Student: The target is a bacterial cupin: MKKITVKRLEDEELCKRGIFSWPIWEKEVSKFSWIYSEEEACYIVDGKATVTPLDGQHAISVSSGDYVVFPAGLECIWEIHEAIKKHFNFE

The starting nanobody, numbered sequentially along its chain, is: QVQLQESGGGLVQPGGSLRLSCAASGSIPKNNIMGWYRQTPGNQRELVATITSGGATKYADSLKGRFTISRENAENTVYLQMNSLKPEDTAIYYCKYSYLDPGGNQISYWGQGTQVTVSS

Structure prediction before any mutation:
């Protein structure tokens, strides 16, 4: 089972990883499907969303300050409740 | 569409150096990730290094210290400086260009590859 992970990282760890030099992606309030062909790591700068895996795993909430890793092969539904701004990288 | 042109591969003696280049052309998003991967026969492509448009780098642990990735954003070109080359570094080296489109889809382009051969 492909599992989403959510963490809160210390400021030193964010700087060490160079997360704020990762590219930005933004999306307004909306609902859409998402398929991950590669593992994606992201840091949520602003916003709130619910991500519901299609494989029966429990839905998760993500918000400002979360470091989130989406596994390759995951299919899910994103529902954005407050406009998202995130840094992303592929692993 | 993005097109990738790799160059700089070839035959080199152990301990030698090579510098690979990959130029991206076409419709180039500002927020992207470029990288180098390598592949030997019968094996999966493995990460060598990546660099984001903002300059964050990542290296395969086994190559750290010998290889350096860099990029020139004005020319949409990524470089891989390979020093202290070993026979084990013999592989086809592939350039990869990737980003998220407005819908959030993960988009990747691969170059055709350039052969690096390290031979005593």
């Amino acid at each position: 089972m492909k599992k989403i992970t959510v963490k809160r990282l210390e400021d030193e760890e964010l700087c060490k990883r160079g997360i704020f030099s990762w590219p930005i992606w933004e999306k307004e309030v909306s609902k859409f499907s998402w398929i991950y062909s590669e593992e994606e790591a992201c840091y949520i700068v602003d916003g709130k969303a619910t991500v519901t895996p299609l494989d029966g795993q429990h839905a998760i909430s993500v918000s400002s300050g979360d470091y989130v890793v989406f596994p390759a092969g995951l299919e899910c539904i994103w529902e954005i409740h407050e406009a998202i701004k995130k840094h992303f990288n592929f692993e | 569409q993005v097109q990738l042109q790799e160059s700089g591969g070839g035959l080199v003696q152990p301990g030698g150096s090579l510098r690979l280049s990959c130029a991206a052309s076409g419709s180039i998003p500002k927020n992207n990730i470029m990288g180098w991967y390598r592949q030997t026969p019968g094996n999966q492509r493995e990460l060598v290094a990546t660099i984001t448009s903002g300059g964050a780098t990542k290296y395969a642990d086994s190559l750290k210290g010998r290889f350096t990735i860099s990029r020139e954003n004005a020319e949409n070109t990524v470089y891989l400086q390979m020093n202290s080359l070993k026979p084990e570094d013999t592989a086809i080296y592939y350039c990869k260009y990737s980003y998220l489109d407005p819908g959030g889809n993960q988009i990747s382009y691969w170059g055709q590859g350039t052969q690096v051969t390290v031979s005593s």

Tutor: No experiment stands behind these structures or binding outcomes; all are predictions.

Student: In the nanobody's CDR1, N31 rests against target P23 and hydrogen-bonds to the backbone of I24. Is complex formation favoured or disfavoured by N31→E?

Tutor: Favoured, in the prediction, so this becomes the current lead. E31 keeps those contacts and also touches target I24. The longer side chain may fit better, though so small a difference hardly explains the gain.

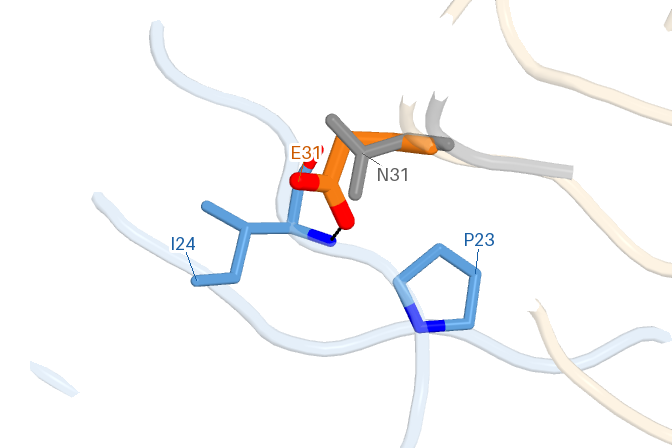
N31→E beside target P23 and I24; in close-ups, old side chains are gray, new ones orange and target residues blue. These views use one predicted model apiece and draw its polar contacts as dashes; the discussion ignores those that don't recur across predictions.

Student: What would you expect from reversing that with E31→N and adding A56→Y in CDR2, where alanine touches target S21?

Tutor: Much weaker binding is predicted. N31 retains the glutamate's contacts. Y56 spreads over target R17, G18, S21 and W22 and bonds to R17's backbone, but binder G54 loses its hydrogen bonding to S21. The ring may displace CDR2, though the reversal could also be responsible.

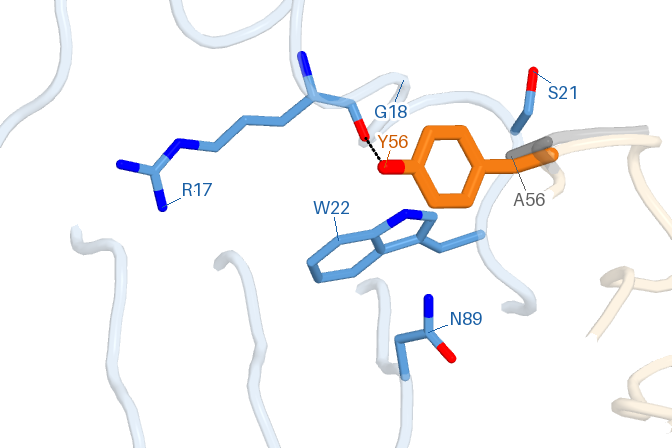
A56→Y with target R17, G18, S21 and W22.

Student: G54's backbone bonds to target S21, while L100 in CDR3 sits among target W25, W34, E40, F88 and F90. Is G54→R with L100→F harmful or helpful?

Tutor: Very harmful, by prediction. No reliable pose emerges. Phenylalanine might crowd that largely aromatic pocket, but this variant cannot separate the substitutions.

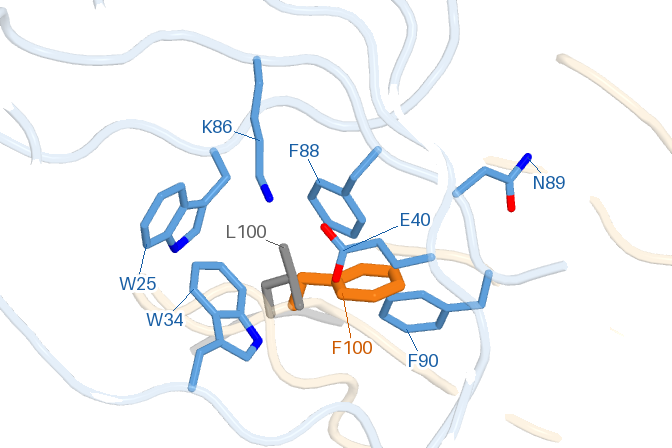
L100→F overlaid on the lead's pose, near target W25, W34, F88 and F90.

Student: S108 in CDR3 hydrogen-bonds to target E38. Is the S108→D variant expected to bind less well than the current lead?

Tutor: Yes, weaker binding is predicted. A negative charge now sits beside E38, and repulsion is the likely cost. Binder Q106 gains a bond to E38 but loses its hold on target Y36 and the S37 backbone, while L100 leaves target E40.

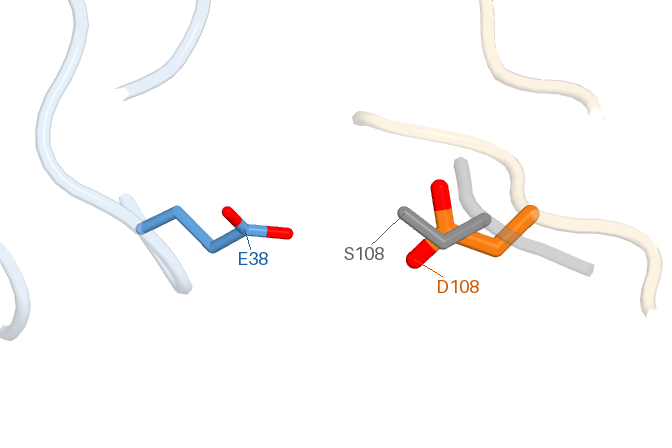
S108→D beside target E38.

Student: In CDR2, T52 bonds to the target's S21 backbone and touches W22 and P23, and K58 forms a salt bridge with target E91. Do T52→P and K58→R favour the complex?

Tutor: They are predicted to disfavour it. Proline has no hydroxyl to donate a hydrogen bond and keeps only the W22 contact. Arginine, although still positive, merely grazes target F90 and E91. Either lost polar interaction could matter, and other contacts slip too, including binder I33 against F90.

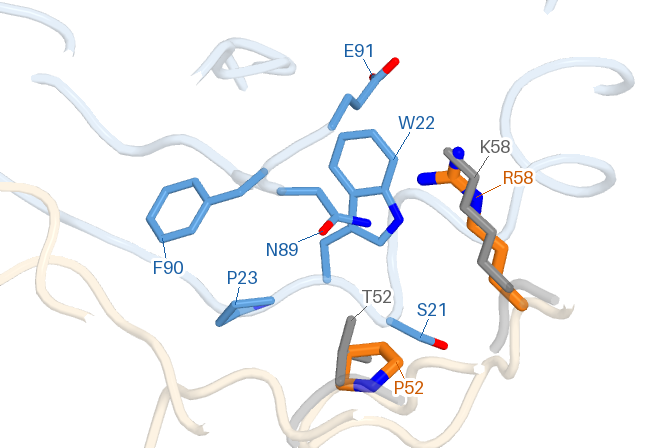
T52→P and K58→R with target S21, W22, P23, F90 and E91.

Student: I33 in CDR1 lies against target P23, F88, N89 and F90; Y99 in CDR3 only brushes F88 and F90. What is I33→P with Y99→D expected to do to binding?

Tutor: It is predicted to weaken it greatly, as the model finds no convincing arrangement. Proline could distort the backbone at a hydrophobic contact, and aspartate puts charge near aromatic rings; either might suffice.

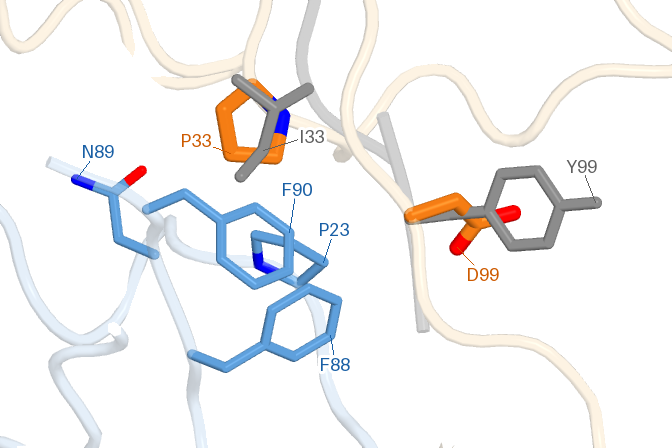
I33→P and Y99→D with target P23, F88, N89 and F90.

Student: Q106 in CDR3 touches target Y36, E38 and F90, and hydrogen-bonds to S37, E40 and the backbone of S37 and E38. Does Q106→D help or harm?

Tutor: The predicted harm is severe, leaving no dependable pose. Glutamine's amide both donates and accepts hydrogen bonds. Aspartate is shorter, cannot donate, and would presumably be repelled by target E38 and E40.

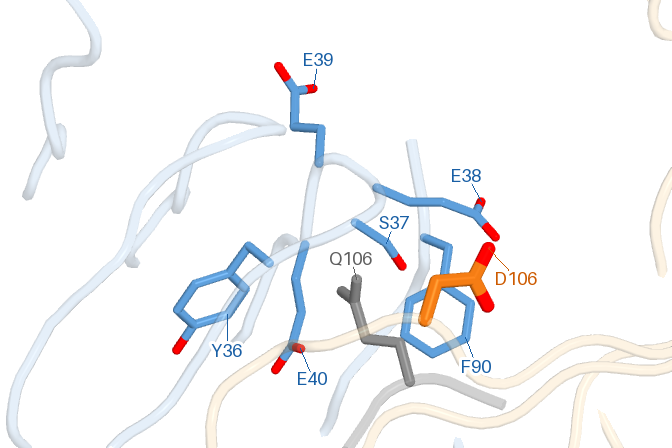
Q106→D overlaid on the lead's pose, near target Y36, S37, E38 and E40.

Student: Take T52, by target S21 to P23, and L100, in the aromatic pocket. Is weaker binding expected from T52→K with L100→D?

Tutor: Yes, far weaker binding is predicted, and the complex has no clear pose. Lysine may be too long for threonine's place, while aspartate would bury a charge near target E40. Their shares are unknown.

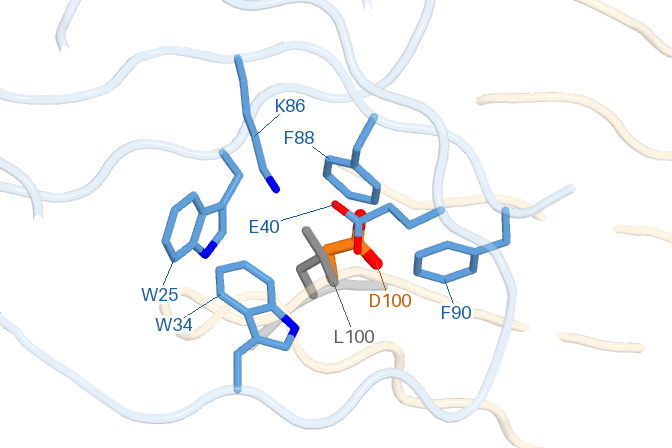
L100→D overlaid on the lead's pose, near target W25, E40, F88 and F90.

Student: G54 bonds through its backbone to target S21, as G104 in CDR3 does to target W34. Is the complex favoured by G54→R with G104→S?

Tutor: It is, in the prediction, and this becomes the current lead. R54 leans on S21 and S104 just skims W34, without the backbone bonds, so the contacts don't explain the gain. Since R54 is tolerated here, L100→F looks the likelier cause of their earlier joint loss.

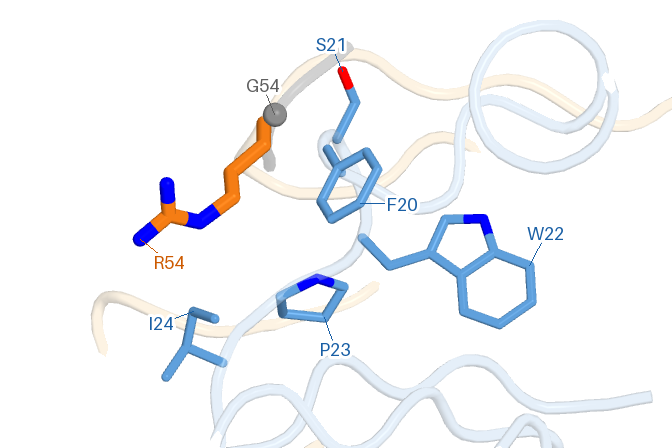
G54→R beside target F20 through I24.

Student: I33 covers target P23 and F88 to F90, and S104 skims target W34. What would you expect of I33→V with S104→T?

Tutor: Little change is predicted, so the lead stays. V33 retains P23 and F90, T104 brushes target S33 and W34, and binder S108 loses its bond to target E38. A smaller branched hydrophobic residue seems adequate at binder position 33.

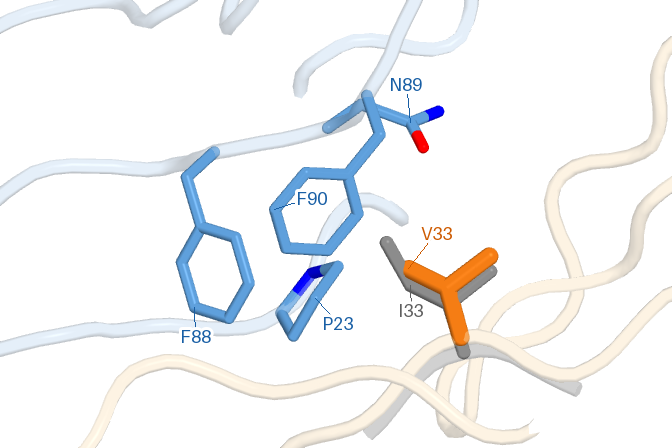
I33→V with target P23, F88, N89 and F90.

Student: E31 touches target P23 and I24 and bonds to the latter's backbone; S53 in CDR2 scarcely reaches P23. Is E31→W with S53→N helpful or harmful?

Tutor: Very harmful, as modelled. W31 still touches both residues but loses the hydrogen bond, while N53 stays marginal. Binder R54 gains a bond to the target's F20 backbone. Losing glutamate is a plausible cause, though not isolated here.

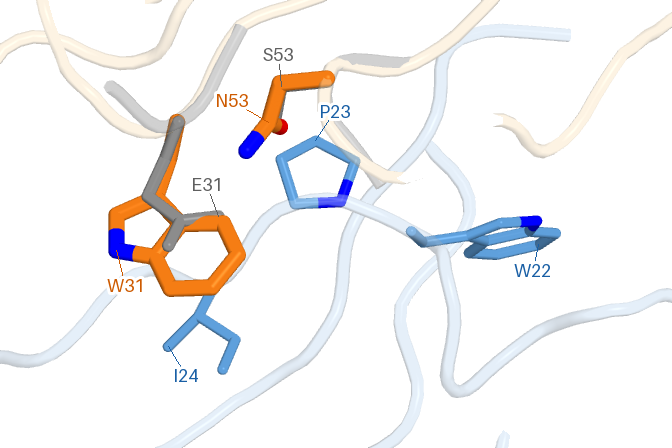
E31→W and S53→N with target W22, P23 and I24.

Student: A56 rests on target S21, and S104 lightly meets target W34. Is weaker binding predicted with A56→L and S104→F?

Tutor: Yes, that is the prediction. L56 adds target G18, but F104 hardly engages W34. Binder R54 gains a bond to the target's W22 backbone, while I33 loses target F88 and K58 its bond to the F90 backbone. The added bulk may shift the nanobody.

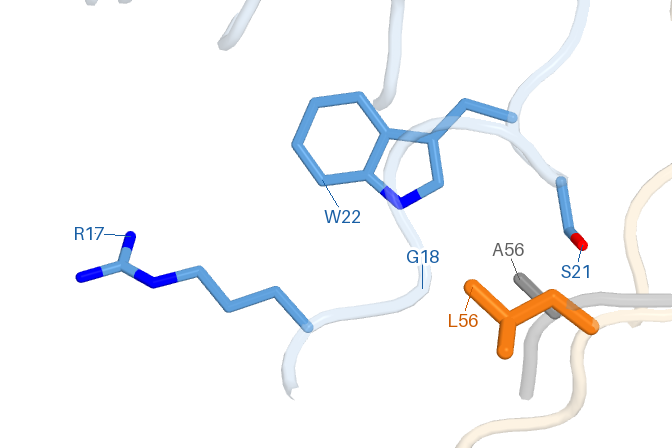
A56→L with target R17, G18, S21 and W22.

Student: Is complex formation favoured by E31→N alone, where glutamate meets target P23 and I24?

Tutor: It is strongly disfavoured in the prediction. N31 makes the same contacts, so the earlier gain probably wasn't just from touching I24. Binder R54 picks up the target's F20 backbone and K58 releases that of F90. Glutamate's charge or reach may matter, but the contacts don't show how.

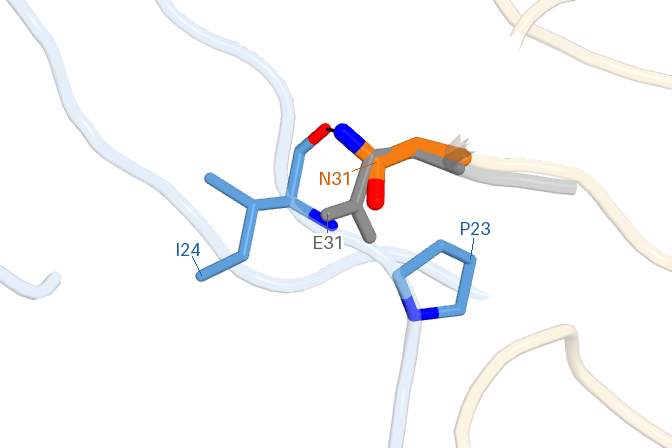
E31→N beside target P23 and I24.

Student: With E31 at that same site, and S98 in CDR3 against target F90, what should E31→L with S98→Q do?

Tutor: It is expected to weaken binding sharply; no trustworthy pose results. Leucine removes the favoured carboxylate, and glutamine may be too large beside F90, although neither is tested alone.

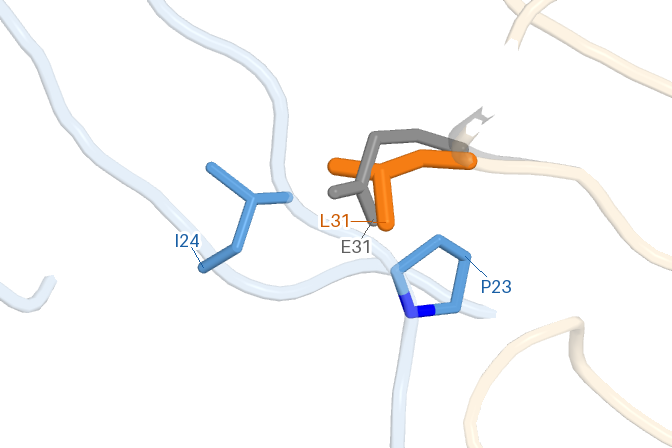
E31→L overlaid on the lead's pose, beside target P23 and I24.

Student: P29 in CDR1 has no lasting target contact, while L100 touches target W25, W34, E40, F88 and F90. Is P29→T with L100→S harmful or helpful?

Tutor: Helpful, by prediction, and it becomes the current lead. T29 makes no lasting contact either. S100 hydrogen-bonds to W25 and touches F88. Binder P102 now lies against W25 and N105 bonds to W34, though S108 releases target E38. A small polar residue may let CDR3 settle closer, but T29 could contribute indirectly.

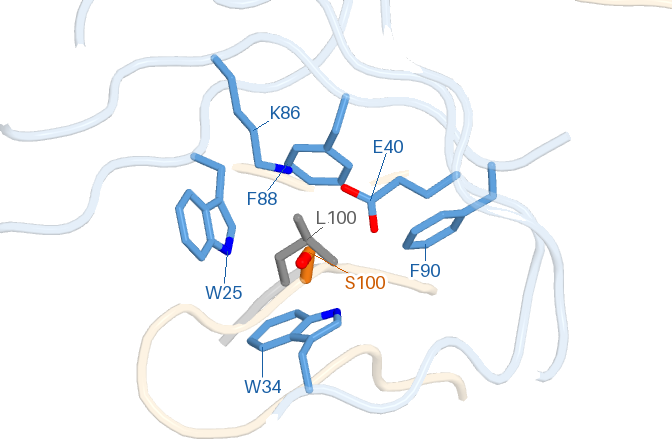
L100→S with target W25, W34, E40, F88 and F90.

Student: I33 meets target P23 and F88 to F90, and S100 meets target W25 and F88. Is weaker binding expected from I33→L with S100→Y?

Tutor: Yes, much weaker binding is predicted. L33 loses F88. Y100 fills the pocket and bonds to target E40, but binder Q106 loses E40 and target Y36, and P102 leaves W25. Despite new contacts from binder R54 and N105, the ring may displace more useful interactions; L33 could share the blame.

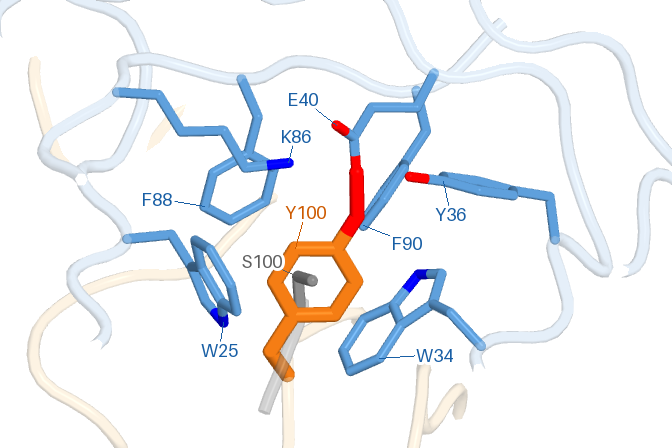
S100→Y with target W25, W34, Y36, E40, F88 and F90.

Student: Which design is best overall?

Tutor: The one carrying P29→T, N31→E, G54→R, L100→S and G104→S. It is predicted to bind far better than the start, with a confidently modelled interface: QVQLQESGGGLVQPGGSLRLSCAASGSITKENIMGWYRQTPGNQRELVATITSRGATKYADSLKGRFTISRENAENTVYLQMNSLKPEDTAIYYCKYSYSDPGSNQISYWGQGTQVTVSS

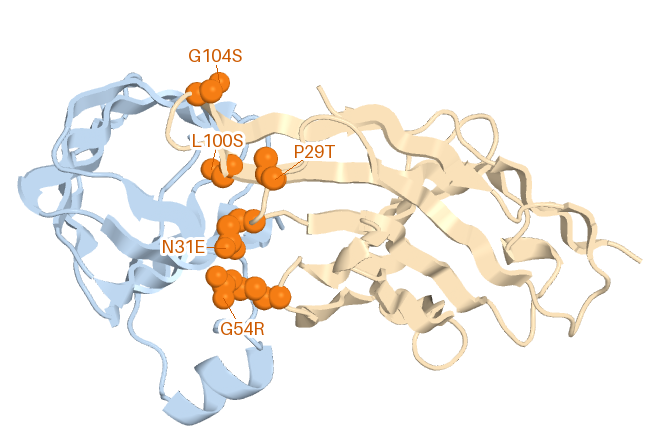
The final complex, with the target pale blue, the binder pale orange and changed side chains as orange spheres.

Student: What does this target want from a binder?

Tutor: The predictions most clearly favour glutamate at binder position 31, by target P23 and I24, and glutamine at 106, bonding around target S37, E38 and E40. Position 33 suits isoleucine or valine against target P23 and F90. Binder T52 bonds to the target's S21 backbone, beside R54 and a small A56, while binder K58 and K96 pair with target E91 and E38. In CDR3, small serines at 98 and 100 suit the aromatic surface, with P102 and N105 meeting target W25 and W34.

The predictions argue against acidic residues at binder positions 106 and 108. Less certainly, since those substitutions came in pairs, they disfavour rings or aspartate at 100, bulk at 56, and proline at 33 or 52.